Interviewer: The target is the LPS assembly lipoprotein LptE from Halocynthiibacter: MSSYSRRYLLGLPVVGLLAACGFTPVYGPEGNAEALRGTIEVKAPTNTNSYNFVKHFEERMGVGAGARYSLNYSISTKTDGVAITQSQETTRYNVIGEATYTLTEIGTGKKLASGKVQSFTSYGSTDFVISTRTSRDDAYRRLMVILADDIIDQLLANPEITAP

The starting nanobody, numbered sequentially, is: QVQLVESGGGSVQAGGSLRLSCAASGYTYSIYQMAWFRQAPGKGDERVAVIRWKDGKTNYADSVKGRFTISQDNAKNTVYLQMNSLKPEDTALYYCASLTYTPSGIAKPNWGQGTQVTVSS

Backbone model:
């Protein structure tokens, strides 16, 4: 009882600010990002694509040591030659990707969210001085970043995930 | 058959603004998303902005957040990129791109030819 009144000299202004604003970022994308940071454990990667996906996911969302949620995912990709626009010349290859995901609460196994994202990147035979393989590997890496960002944005926009 | 025609590129001083347009035609199937990519010499492409066609939801690369805005005019099948506070690092060839649904469920990308943006210091 004694700690309340002496420790919280700022209680009235702080309480008034929270009540008056009514727009705590907990329900917005910025508040959701902060609330979710470090709370999600991502399935361990098994190949180059999942490695790049997980690396970027964790750079943005933090590493989920002692996490509340588990993110499972599946990534598939396809490379298509060639986008021909007007001149019948083709110097581009499309890398198309799809990722599905499920977010579950650790301990209960309750599914909180699931979804699918699709995106693409491209590369040209001369994007890098040395080799087409380097251009192709970089296009796959860039695609994994895009897929991870798209999943993160879906998670951040989901009000059910941010209401513990 | 699918045609994406970019316009609005050019040269501008650092701190300036440009507005890119991309007119799309010839689609047999619905558009899933439209995006702007850019490519500087010797680098891979970067998706700078994307808009989902049906609901208008957008996303941006961190390098352009707060400076670039993607928008759509569904009546004209046109997507725009408003680029403000331009920096020399924004100098690149800018491509409009689309992802469409297909009967097989495999999305097929389509690309425009690109429009050059040059930002001088």
């Amino acid at each position: 009882m004694s700690s309340y009144s002496r420790r919280y000299l700022l209680g009235l202004p702080v309480v008034g600010l929270l009540a008056a604003c009514g727009f705590t970022p907990v329900y917005g994308p910025e508040g959701n990002a902060e609330a979710l940071r470090g709370t999600i454990e991502v399935k361990a990667p098994t190949n180059t694509n999942s490695y790049n996906f997980v690396k970027h996911f964790e750079e943005r969302m933090g590493v989920g040591a002692g996490a509340r949620y588990s993110l499972n995912y599946s990534i598939s990709t396809k490379t298509d030659g060639v986008a021909i626009t007007q001149s019948q010349e083709t110097t581009r290859y499309n890398v198309i990707g799809e990722a599905t995901y499920t977010l579950t609460e650790i301990g209960t196994g309750k599914k909180l969210a699931s979804g699918k994202v699709q995106s693409f990147t491209s590369y040209g035979s001369t994007d890098f001085v040395i080799s087409t393989r380097t251009s192709r590997d970089d296009a796959y890496r860039r695609l994994m970043v895009i897929l991870a960002d798209d999943i993160i944005d879906q998670l951040l926009a989901n009000p059910e995930i941010t209401a513990p | 058959q699918v045609q994406l025609v970019e316009s609005g590129g050019g040269s501008v001083q650092a701190g300036g603004s440009l507005r890119l347009s991309c007119a799309a035609s010839g689609y047999t199937y619905s558009i899933y998303q439209m995006a702007w990519f850019r490519q500087a010499p010797g680098k891979g492409d970067e998706r700078v902005a994307v808009i989902r066609w049906k609901d208008g939801k957008t996303n941006y690369a961190d390098s352009v957040k707060g400076r670039f805005t993607i928008s759509q005019d569904n009546a004209k099948n046109t997507v725009y990129l408003q680029m403000n506070s331009l920096k020399p690092e924004d100098t690149a060839l800018y491509y409009c791109a689309s992802l469409t649904y297909t009967p097989s469920g495999i999305a097929k990308p389509n690309w425009g030819q690109g429009t050059q943006v040059t930002v001088s210091s």

Designer: All structures and effects here are model predictions, not measurements, and real binding may differ.

Interviewer: What does P109G do in CDR3?

Designer: It is expected to hurt. The binder's P109 rests against target N94, I96 and F120, whereas glycine offers only a backbone hydrogen bond to N94. New contacts form elsewhere, including binder Y101 to target Q118, but apparently cannot replace the nonpolar ring.

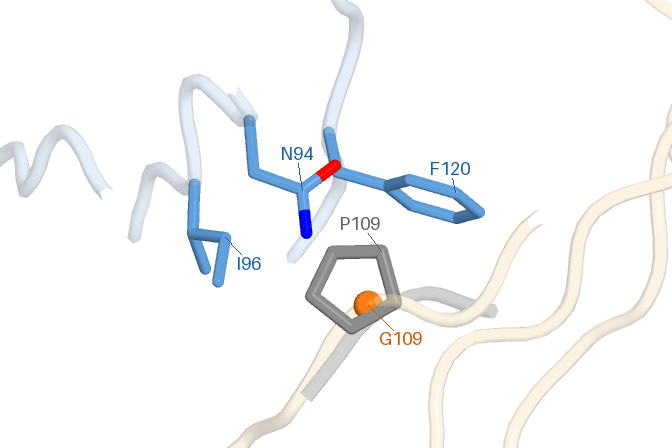
P109G near target N94, I96 and F120, with the old side chain gray, the new orange and target residues blue. Here and below, any dashes link polar atoms that lie close in one sampled model; the description keeps to bonds found in a majority of the models.

Interviewer: And L99I, in the same loop?

Designer: This mutant is expected to be a much weaker binder. L99 lies against target Q118 and F120, and with isoleucine the model cannot place the nanobody reliably. The two side chains are equally large, so branching next to the backbone may be what matters.

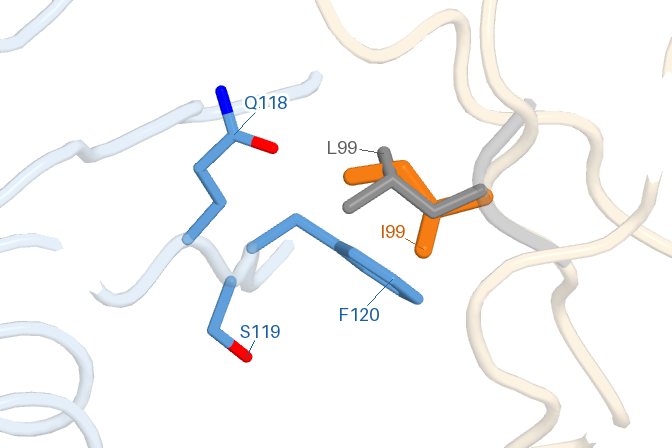
L99I with target Q118, S119 and F120.

Interviewer: How does A107F fare?

Designer: It is computed to be unfavorable. This CDR3 alanine only grazes target I96 and Q118. Phenylalanine settles against Q118, but binder L99 loses its contact there, so the ring may simply displace a useful neighbor.

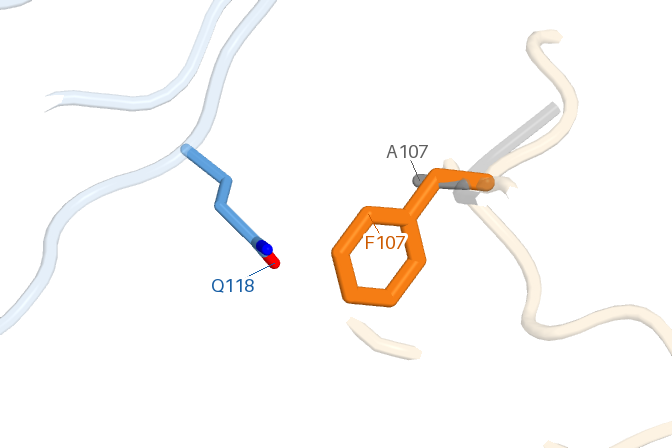
A107F beside target Q118.

Interviewer: What about L99Y?

Designer: Tyrosine is expected to hurt badly. Leucine's fit against target Q118 and F120 gives way to an uncertain binding position. A long, rigid ring may not suit the space.

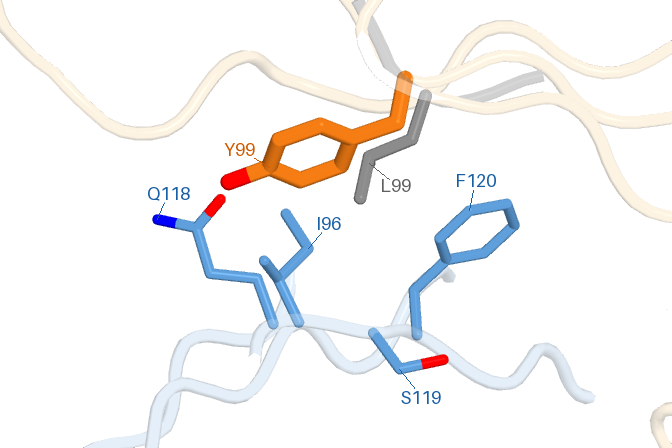
L99Y with target I96, Q118, S119 and F120.

Interviewer: What happens next door, with S98R?

Designer: The substitution is computed to be strongly unfavorable. Binder S98 hardly reaches target F120, and the mutant has no dependable placement, so contacts explain little. Arginine might disturb the base of CDR3.

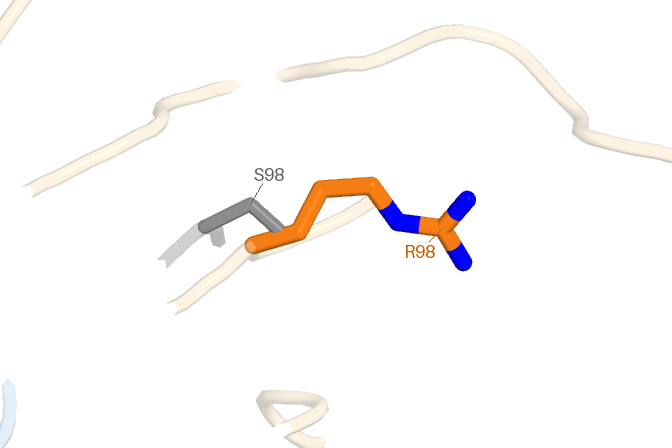
S98R, with no target residue close enough to draw.

Interviewer: And Q33F, in CDR1?

Designer: That mutant is expected to be a stronger binder, and it becomes the working design. Glutamine only skims target Q118, S119 and F120, while phenylalanine sits firmly against S119 and F120. Binder Y101 also gains a hydrogen bond to Q118. A flat, nonpolar ring probably covers this stretch of strand better than a flexible amide.

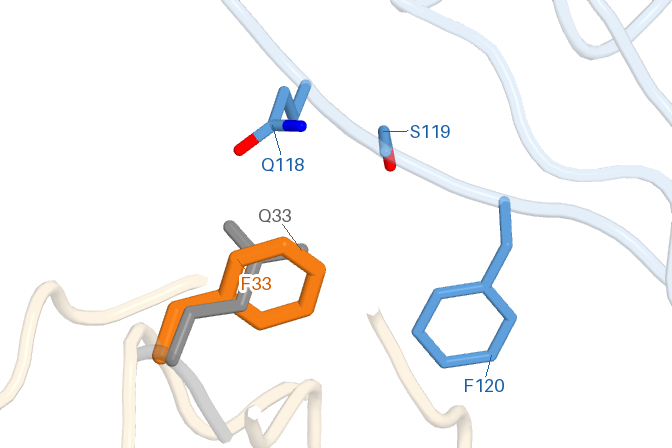
Q33F with target Q118, S119 and F120.

Interviewer: With F33 in place, what does P109A do?

Designer: It is expected to hurt severely. Proline's contacts with target N94, I96 and F120 are replaced by no trustworthy arrangement. Like glycine, alanine lacks the ring that provides surface and restrains the loop, though the contacts don't explain why its penalty is larger.

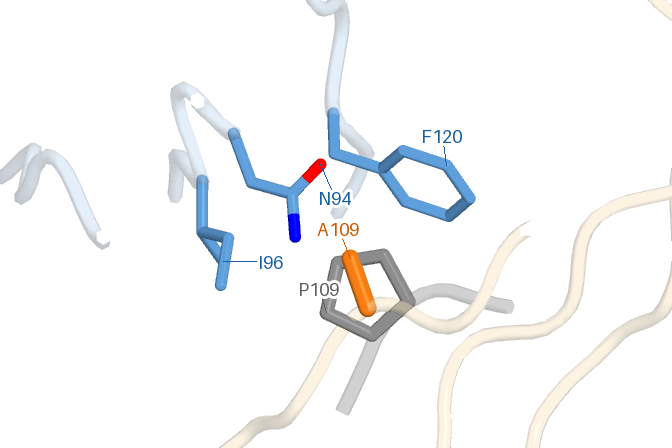
P109A with target N94, I96 and F120.

Interviewer: How about L99S?

Designer: A far weaker binder is expected. In the working design L99 leans on target F120, and with serine the model finds no convincing complex. A small polar side chain presumably leaves that aromatic ring poorly covered.

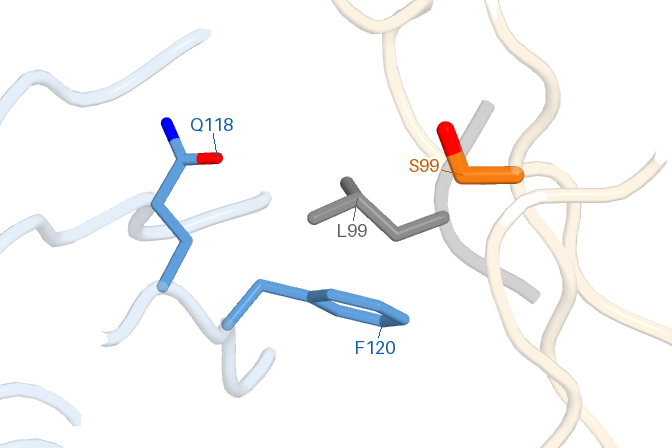
L99S laid onto the earlier design's pose, with target Q118 and F120.

Interviewer: And S98P?

Designer: Proline is computed to be highly unfavorable, leaving the nanobody's position unresolved. Serine's marginal touch on target F120 seems too little to account for that. Taken with arginine, the result suggests that S98 supports the shape of CDR3, which added bulk or a constrained backbone could upset.

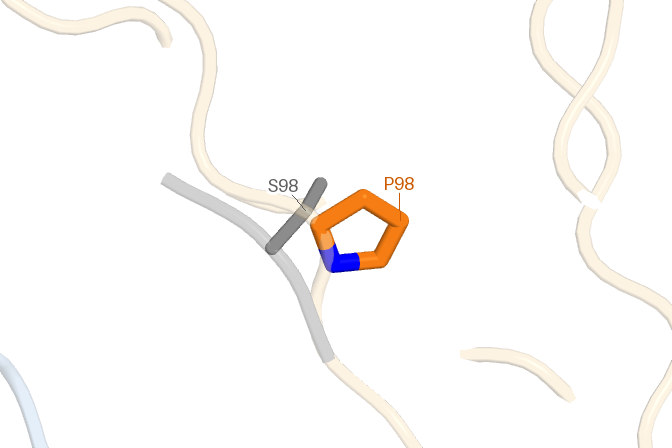
S98P laid onto the earlier design's pose, with no target residue near enough to show.

Interviewer: What comes of F33V?

Designer: Valine is expected to hurt greatly. Binder F33 covers target S119 and F120, but the mutant yields no reliable binding mode. Being nonpolar seems insufficient here, perhaps because valine is too short and branches too early.

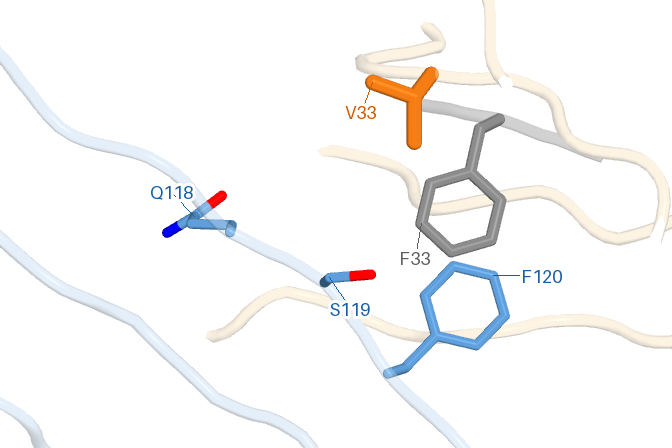
F33V with target Q118, S119 and F120.

Interviewer: What does L99Y do now that position 33 is phenylalanine?

Designer: It is again computed to be very unfavorable. Leucine's contact with target F120 goes, and no credible placement emerges. With isoleucine and serine, this points to a need for leucine's particular size and shape.

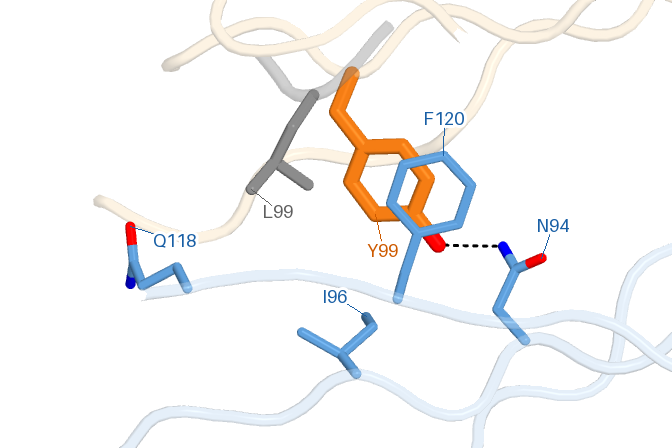
L99Y with target N94, I96, Q118 and F120.

Interviewer: And N110D, at the end of CDR3?

Designer: It is computed to be about neutral, so the working design keeps N110. Neither asparagine nor aspartate makes a lasting contact with the target, which probably leaves the added charge little to act on.

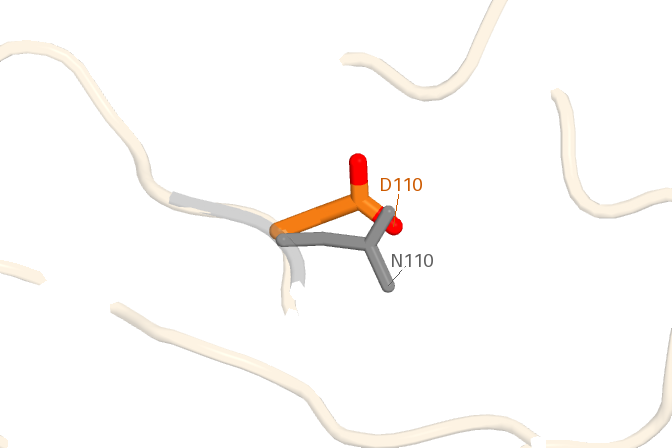
N110D, with no target residue within drawing range.

Interviewer: How does F33Y compare?

Designer: Expect a weaker binder than the working design. Tyrosine keeps the contacts with target S119 and F120 and adds a hydrogen bond to S119, but binder Y101 loses its bond to Q118. Accommodating the hydroxyl may shift the interface, so a new hydrogen bond need not be a net gain.

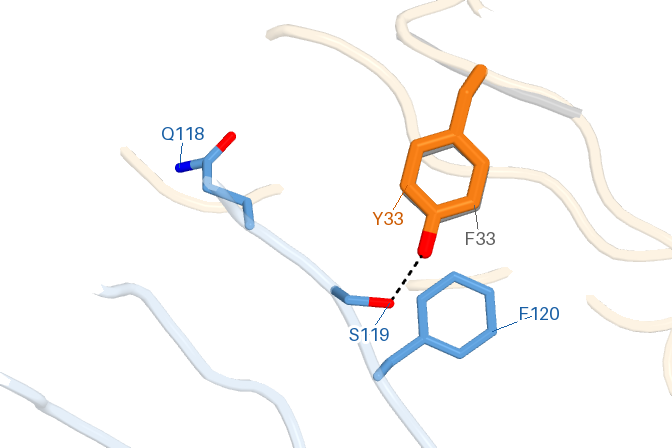
F33Y with target Q118, S119 and F120.

Interviewer: What about R52Y, in CDR2?

Designer: It is expected to help, and it joins F33 in the working design. Arginine just brushes target Q154, tyrosine just brushes D150, and binder N59 loses a hydrogen bond to D150. These contacts don't explain the gain.

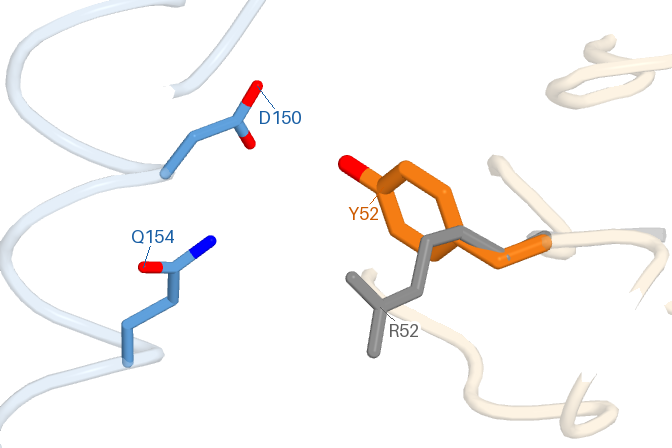
R52Y near target D150 and Q154.

Interviewer: And A97L?

Designer: The mutant is expected to be a much weaker binder. A97, at the start of CDR3, sits against target F120, and with leucine the model no longer settles on a complex. There is probably room for little more than a methyl group.

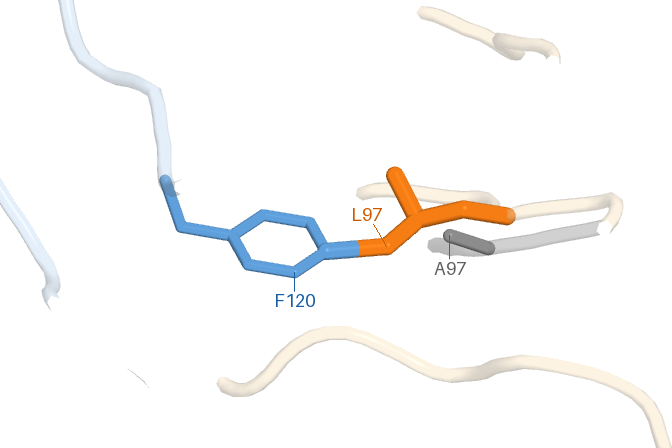
A97L beside target F120.

Interviewer: Which design comes out best overall?

Designer: The one carrying Q33F and R52Y. It is expected to be a much stronger binder than the start, and its interface is predicted with confidence.

Its sequence is: QVQLVESGGGSVQAGGSLRLSCAASGYTYSIYFMAWFRQAPGKGDERVAVIYWKDGKTNYADSVKGRFTISQDNAKNTVYLQMNSLKPEDTALYYCASLTYTPSGIAKPNWGQGTQVTVSS

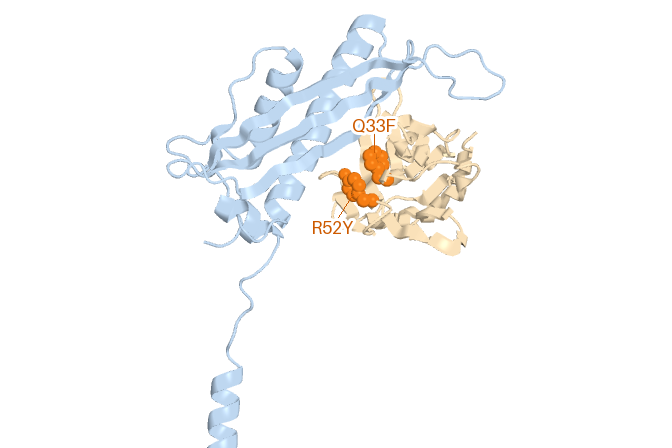
The final complex, with the target pale blue, the binder pale orange and the side chains that differ from the start as orange spheres.

Interviewer: What does this target want from a binder?

Designer: The predictions favor a closely fitted, nonpolar cover for target F120, supplied by binder F33, F37, A97, L99, P109 and W111. Among the residues tried, that means phenylalanine at 33, a small alanine at 97, leucine at 99 and proline at 109, which also meets target N94 and I96. Serine is preferred at 98 and tyrosine at 52, though neither makes much contact.

Polar contacts surround this patch. Binder D45 engages target S122 and R142, and binder R47 forms a salt bridge with target D150 while lying against I146. Binder N59, Q39 and W111 hydrogen-bond to target D153, D127 and N94, respectively. Those positions are not varied, so their importance is inferred from the structure alone.

The predictions argue against extra bulk at 97, 98 or 107, proline at 98, valine or an added hydroxyl at 33, and trimming P109. Around target F120, they disfavor even as conservative a swap as leucine to isoleucine.